# Designing a minibinder against a DUF4156 domain-containing protein

The target is a DUF4156 domain-containing protein.

Target sequence: MKTLLLIAAWIPAVALAAPPRCESWPINMGLVHLKNAGMTDPTKLDESKTKAKLIASEKVGKDLYRQIYDITYRERTGNTIEIITSSEASSEECSMSGVDVYVVSRKIIGQ

Starting binder: GKKYFSKVDKSALRLFERKVRKLVRKGKLSKRKAKKAIRLFLRFGDQVSRDNIDFFLERFKNFV

The two are predicted to dock like this:
């Protein structure tokens, strides 16, 4: 009878911190930037249809993350504006930097 | 951290503070939230065009 004793060193897995969930900061500053540029009228938006996707979160310091969001705003007409945002967040504060905004597309839906 | 120095024009800051103070007087904004809104404008108001100060205030008076 072979008894194979494998002493597995159970090193507790270091818990990986989930990325900060900070979409509200770039969503709101994205609208500020778009309105500054005359590219949107926020009163025409159906904000319940705003979509934000965290597409990258890179640790750049102690409790500091550079986050890239893909955000689509939708007008009640069905028109959309898609932007990419870059901003920094911590586990405790989403507004660690201003928000850089890059317009990807504007989709105009025929009436 | 690093102290963030605002490049916001002083007249824009005074206008923003006046608008915030008015909301506090009307009971539409707490003093705590007013302080937070002023801090956000001081730090990031250079990303806000002068014509959009009211829009910024409405979006961020209850932020967080």
């Amino acid at each position: 009878m072979k008894t194979l004793l494998l002493i597995a060193a159970w090193i507790p897995a270091v818990a990986l911190a989930a990325p900060p969930r900070c979409e509200s900061w770039p969503i709101n500053m994205g609208l500020v930037h778009l309105k500054n540029a005359g590219m949107t009228d926020p009163t025409k938006l159906d904000e319940s249809k705003t979509k934000a996707k965290l597409i990258a979160s890179e640790k750049v310091g102690k409790d500091l993350y550079r986050q890239i969001y893909d955000i689509t705003y939708r007008e009640r007409t069905g028109n959309t504006i898609e932007i990419i945002t870059s901003s920094e967040a911590s586990s405790e504060e989403c507004s660690m930097s201003g928000v850089d905004v890059y317009v990807v597309s504007r989709k105009i839906i025929g009436q | 951290g690093k102290k963030y120095f605002s490049k916001v024009d002083k007249s824009a800051l005074r206008l923003f503070e006046r608008k915030v103070r008015k909301l506090v007087r009307k009971g539409k904004l707490s003093k705590r939230k007013a302080k937070k809104a002023i801090r956000l404008f001081l730090r990031f108001g250079d990303q806000v065009s002068r014509d959009n100060i009211d829009f910024f205030l409405e979006r961020f008076k209850n932020f967080v």

None of these binders has been made or tested, so every structure and binding effect described is a prediction.

## Helix 2, helix 3 and the loop between them

Here is how the binder variant F44H+Q47S fares: it is predicted to bind much worse. Originally, F44 lies against target W25, S95, S97 and G98, while Q47 hydrogen-bonds to target H33, N36 and the V99 backbone. The variant has no reliable placement. Histidine is more polar than phenylalanine and serine is shorter than glutamine, so either could be responsible. The starting binder remains the working design.

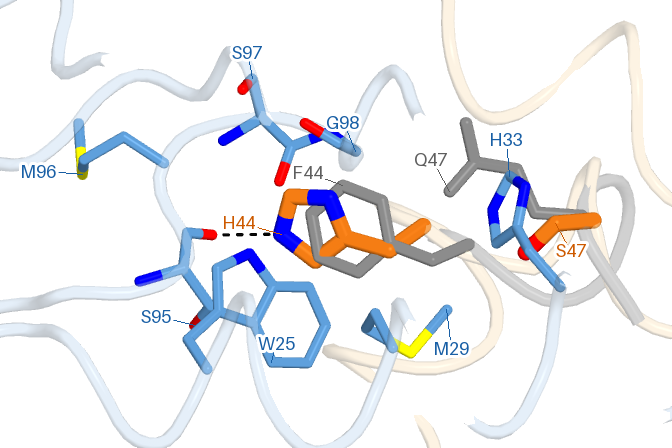
F44H+Q47S near target W25, M29, H33 and S95 to G98, with old side chains gray, new ones orange and target residues blue. In every panel, a dashed line is a polar contact in that particular model; some don't hold up in repeat predictions, and the text doesn't count them.

V48P+F63Y raises a flag for predicted affinity loss. V48 normally touches target V32, and F63 meets target S24 and W25, but the new contacts cannot be read with confidence. Proline may constrain the loop, or tyrosine's hydroxyl may fit poorly. Neither is kept.

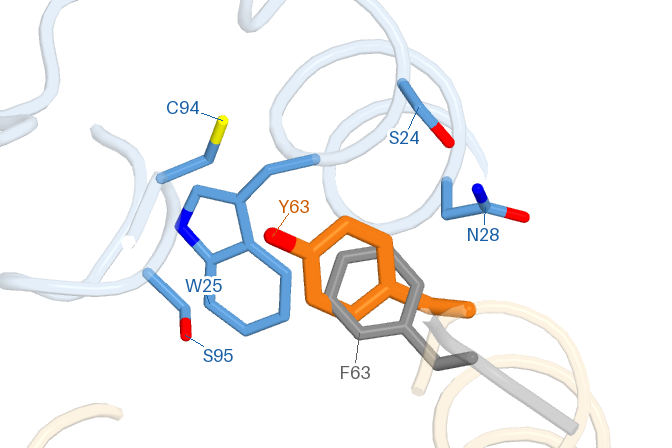
F63Y near target S24, W25 and N28.

The verdict on R43S+F55D is sharply reduced predicted binding, with no dependable bound structure. Serine cannot reproduce R43's salt bridge to target E93. Aspartate puts a charge where F55 covers target L31, V32, K35 and P42, a largely nonpolar patch that is probably costly for a carboxylate to enter. Both are dropped.

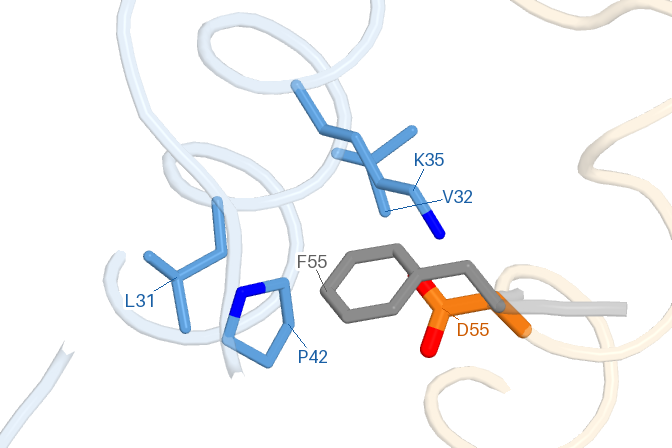
F55D near target L31, V32, K35 and P42.

With N52S, the binder is expected to bind better. N52 hydrogen-bonds to target K35 and N36 and leans on K35. Serine keeps only the N36 bond, while binder D51 gains a backbone hydrogen bond with K35. The smaller side chain may let the start of helix 3 settle more comfortably. N52S enters the working design.

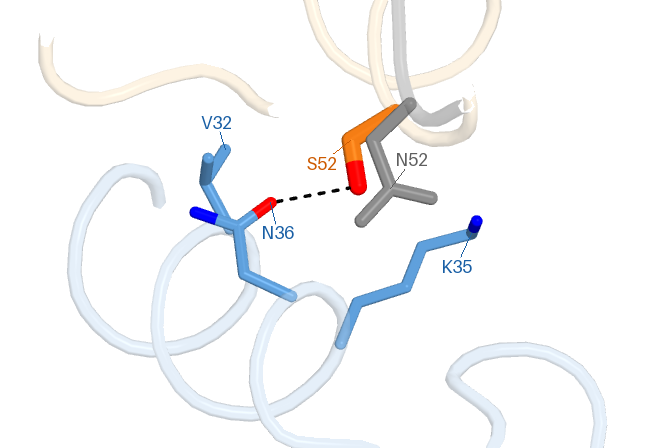
N52S near target V32, K35 and N36.

F63I is flagged for a large predicted affinity loss. The side chain shifts from target S24 and W25 to W25 and N28, and binder F60 loses its hold on target W25, N28 and M29. Isoleucine branches close to the backbone, which may disturb how this end of the helix sits. F63 stays.

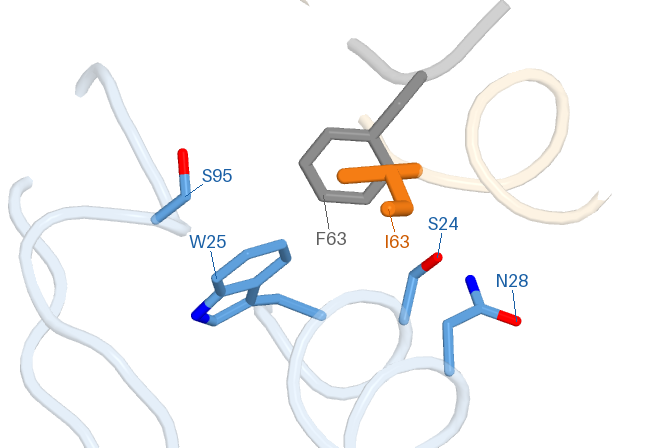
F63I near target S24, W25, N28 and S95.

For L40K+Q47V, the computed verdict is much weaker binding, and the variant's position is uncertain. Lysine brings charge to where L40 touches target W25. Valine cannot make Q47's side-chain hydrogen bonds around target H33 and V99. Either could hurt, and both are discarded.

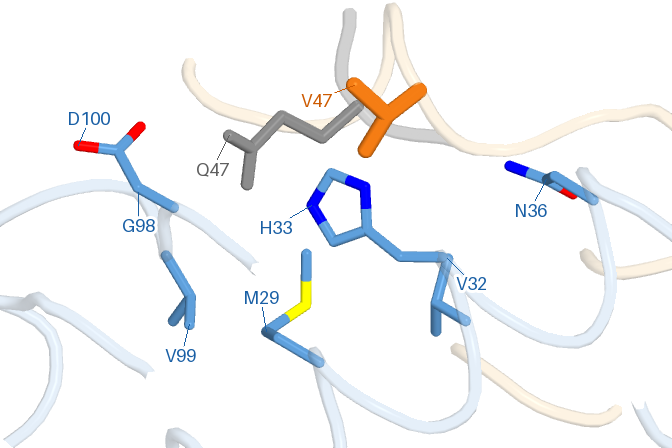
Q47V near target M29, H33, N36 and V99.

The S49A+F55L+F60V variant is predicted to bind better. A49 gives up a side-chain hydrogen bond to target N36 but keeps the backbone one. L55 covers the same patch as phenylalanine. V60 only grazes target W25, where F60 also reached N28 and M29.

Meanwhile, binder F56 gains target V32 and F63 gains target C94 and S95, while L40 leaves target W25 and Q47 leaves target M29. Smaller side chains may allow a better overall fit, though no single substitution can be credited. All three are carried forward.

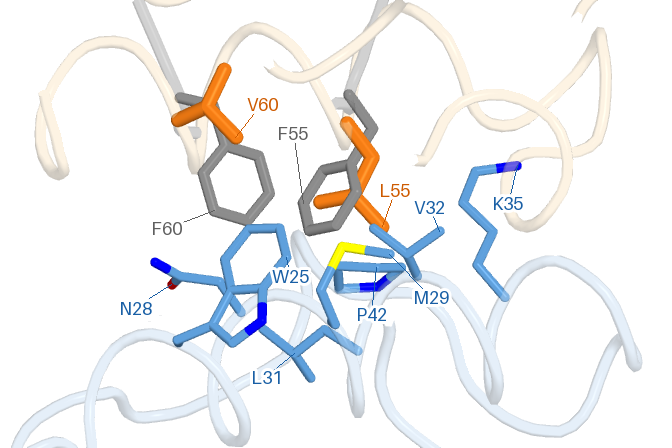
F55L+F60V near target W25, N28, M29, L31, V32, K35 and P42.

The flag on Q47R+D51E+F63M is a steep predicted drop in affinity. R47 gains a salt bridge to target D100 but loses the hydrogen bonds to target H33 and V99. E51 keeps the backbone bond to target K35, and M63 retains only target W25. The new salt bridge evidently does not offset the combined changes, and the variant is set aside.

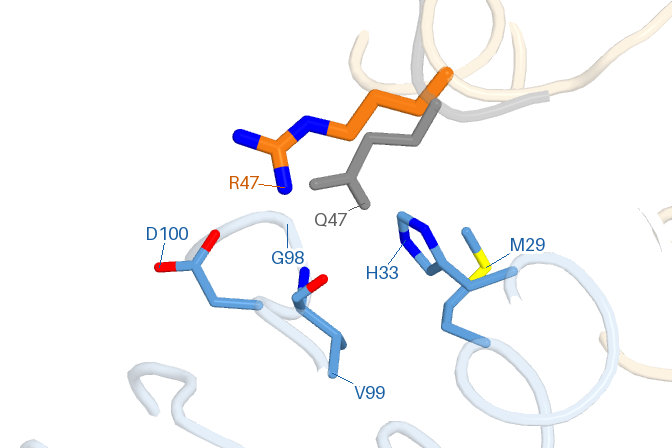
Q47R near target H33, G98, V99 and D100.

## The binder's periphery and the contacts along helix 3

The verdict on D46S is essentially unchanged predicted binding. Neither aspartate nor serine makes a lasting target contact, so this charge seems to matter little despite sitting next to Q47. D46 stays.

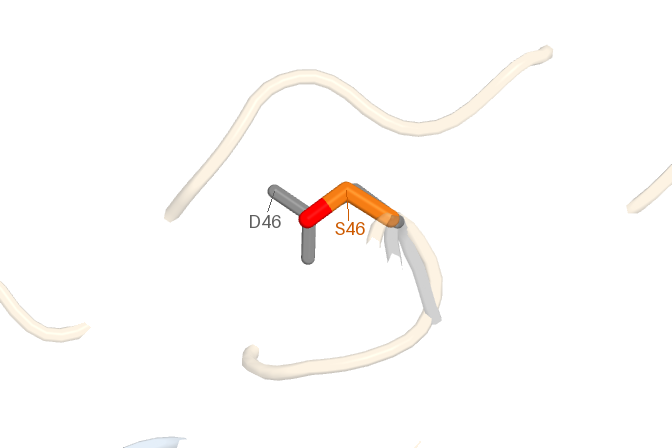
D46S, with no target residue close enough to draw.

K2R+I38V+F63M is expected to bind about as well as the working design. Position 2, in a loop, and position 38, in helix 2, stay clear of the target. M63 keeps target W25 but gives up S24, C94 and S95, suggesting that these peripheral contacts are dispensable. The variant is not adopted.

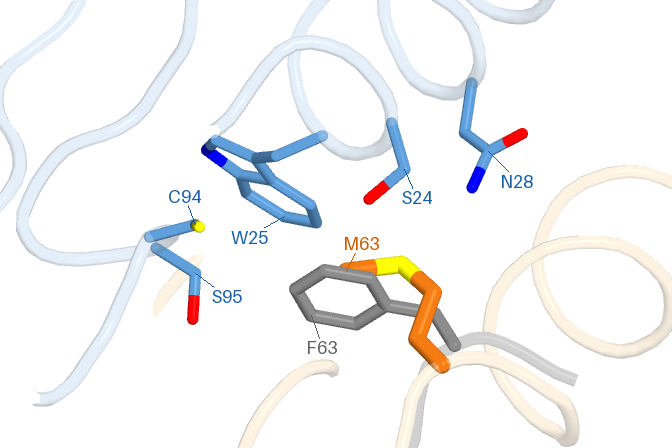
F63M near target S24, W25, C94 and S95.

V48M+L55I+F63I draws a flag for a major predicted affinity loss and yields no trustworthy complex. V48 and L55 both ordinarily touch target V32, so reshaping them together may spoil the fit there. F63I has already been unfavorable alone, however, so the other two cannot be judged. None is kept.

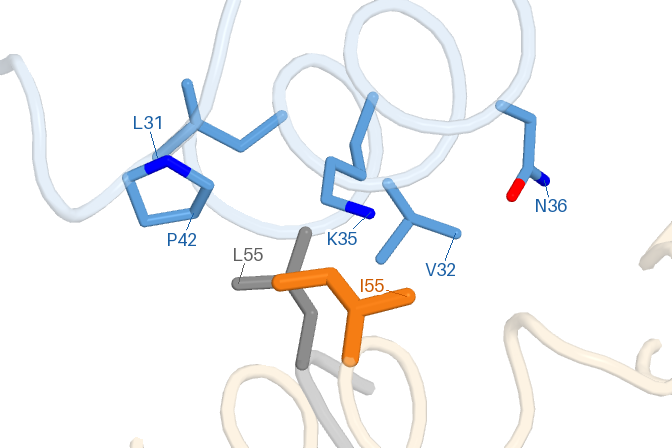
L55I near target L31, V32, K35 and P42.

On K61A+F63M, the modelled verdict is little change in binding. Position 61 in helix 3 has no stable target contact as either residue. M63 again touches only target W25, while binder L40 regains W25 and Q47 regains target M29. These shifts bring no net advantage, so the working design stands.

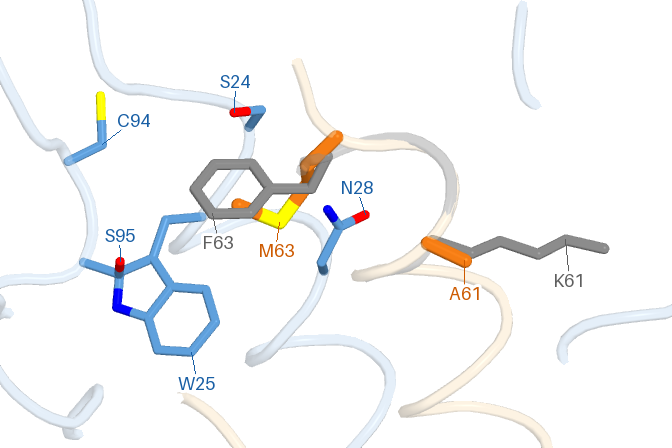
K61A+F63M, with target S24, W25, N28, C94 and S95.

K2R alone is predicted to bind about the same. It exchanges one positive side chain for another at a position that does not engage the target either way. K2 is retained.

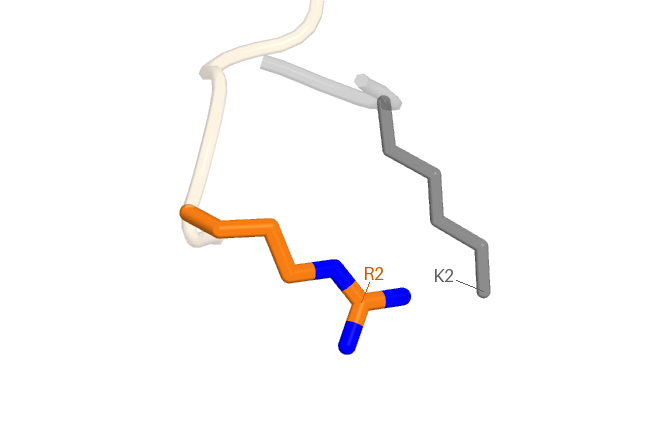
K2R, with the old binder laid onto the new pose and no target residue close enough to draw.

V48I+A49G+R59Y is flagged for a large computed affinity loss. I48 moves from target V32 to M29 and makes a backbone bond with N36, which G49 no longer holds. Y59 lies against target S24, W25 and N28, losing arginine's hydrogen bond to N28 and salt bridge to E47. Binder R43 also loses target E93, and F63 loses target W25. The interface appears to rearrange at the expense of its charge pairs, and the variant is dropped.

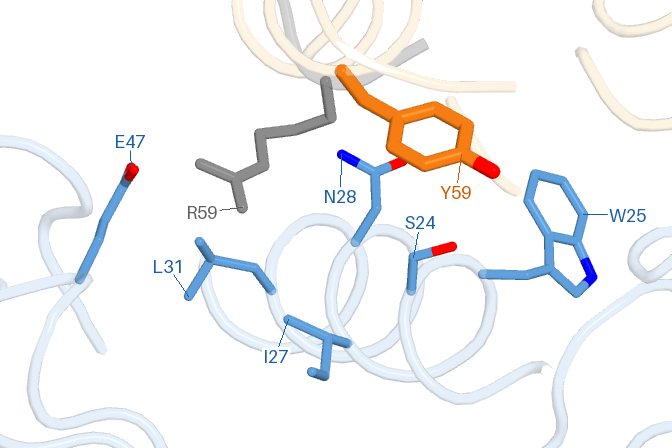
R59Y near target S24, W25, N28, L31 and E47.

The verdict on A37T+F63M is improved predicted binding. Position 37 in helix 2 makes no persistent target contact before or after. M63 holds target S24 and W25 but releases C94 and S95. The contacts do not explain the gain. Earlier F63M combinations brought no benefit, which hints at a role for T37, but it is not tried alone. Both join the working design.

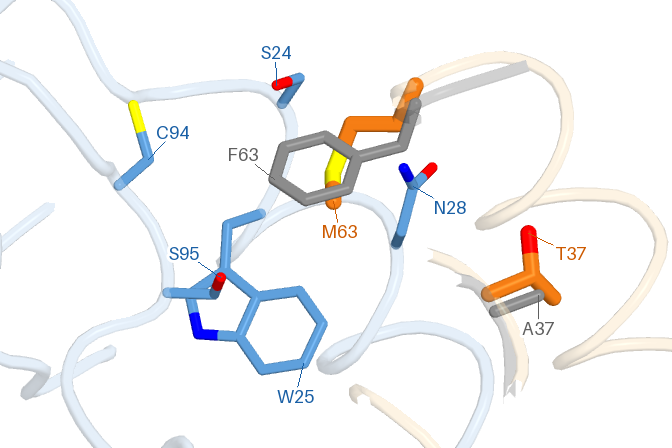
A37T+F63M, with target S24, W25, N28, C94 and S95.

## Around the target's central helix

A49G+L55A is expected to bind far worse. G49 keeps the backbone bond to target N36 but has no side chain to rest against it. A55 reaches only target K35, abandoning L31, V32 and P42. Binder S52 now touches K35, and D51 loses its bond there. Alanine is probably too small for this patch, and glycine may loosen the loop. Neither is retained.

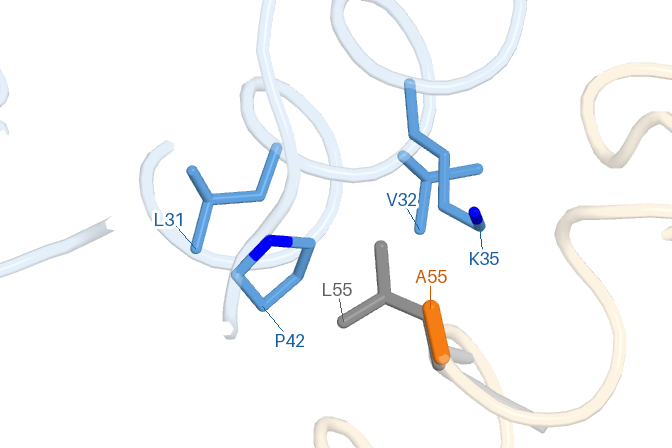
L55A near target L31, V32, K35 and P42.

The flag on I53A is a severe predicted affinity loss, with no credible docking. I53 has no consistent target contact, so lost contacts cannot account for this. It may instead support the binder's own core and hold helix 3 in place. I53 stays.

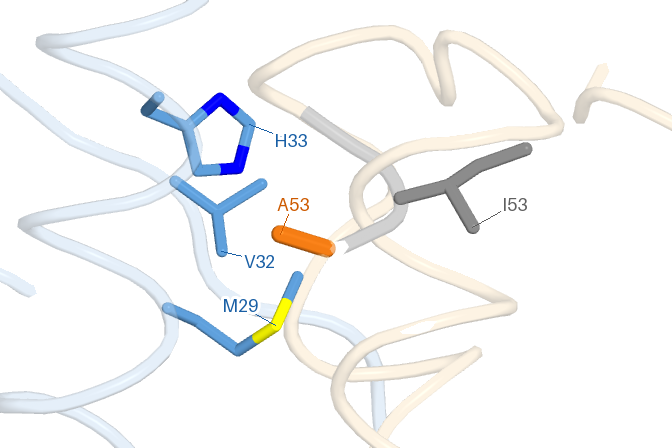
I53A laid onto the earlier design's pose, near target M29, V32 and H33.

For R59W, the verdict is greatly reduced predicted binding, and the binding mode is unresolved. R59 lies along target N28 and L31, hydrogen-bonds to N28 and pairs with target E47. A bulky, neutral indole cannot supply that charge and may crowd the site. Arginine is kept.

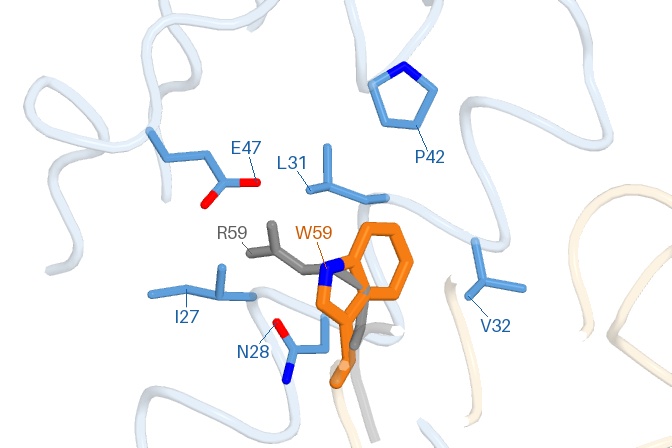
R59W near target N28, L31 and E47.

The Q47D+L55F+M63F variant is predicted to bind much worse. D47 still touches target H33 and keeps the backbone bond to N36, but loses M29, G98 and the hydrogen bonds to H33 and V99. F55 covers the usual patch and F63 regains target C94 and S95. Binder V48 loses target V32, while S52 gains a bond to target K35. Both phenylalanines served in earlier designs, making the short, charged aspartate the likeliest cause, though it is not isolated. The variant is not adopted.

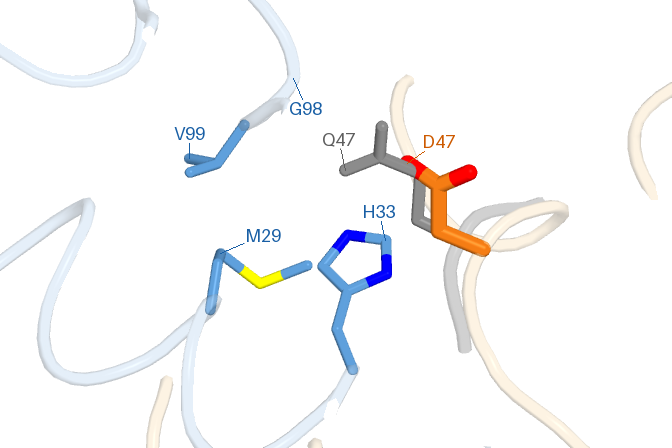
Q47D near target M29, H33, G98 and V99.

## What the target wants from a binder

The best design carries A37T+S49A+N52S+F55L+F60V+F63M. It has a confidently modelled interface and is predicted to bind far better than the start.

Final binder: GKKYFSKVDKSALRLFERKVRKLVRKGKLSKRKAKKTIRLFLRFGDQVARDSIDLFLERVKNMV

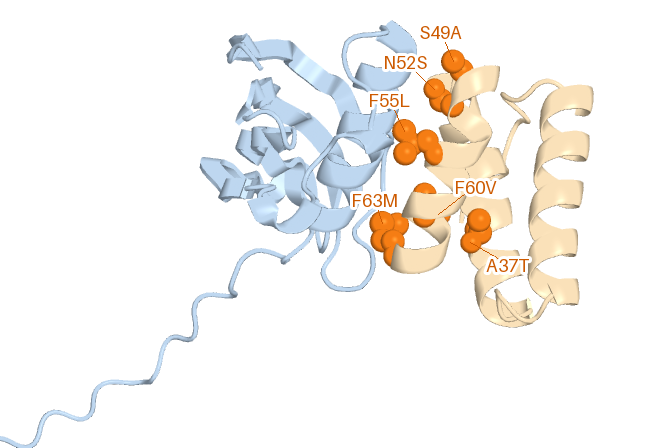
The final complex, with the target pale blue, the binder pale orange and side chains that differ from the start as orange spheres.

The predictions favor nonpolar cover along the target helix running from S24 to N36. Binder F44 and F56 meet target W25, V48 and F56 meet target V32, and L55 covers the patch around target L31 and P42. Position 55 accommodates leucine or phenylalanine, and position 63 methionine or phenylalanine.

Polar anchors complete the modelled interface. Binder Q47 links target H33, N36 and V99, and every variant replacing it fares much worse, though always alongside other substitutions. R59 pairs with target E47, and R43 pairs with target E93 while bonding to the backbone of S95 and M96. Small residues, A49 and S52, suit the approach to target N36.

The predictions argue most directly against isoleucine at binder position 63, tryptophan at 59 and alanine at 53, even though I53 makes no lasting target contact. Evidence from combined substitutions also discourages glycine at 49, tyrosine at 59, and a charged or very small side chain at 55.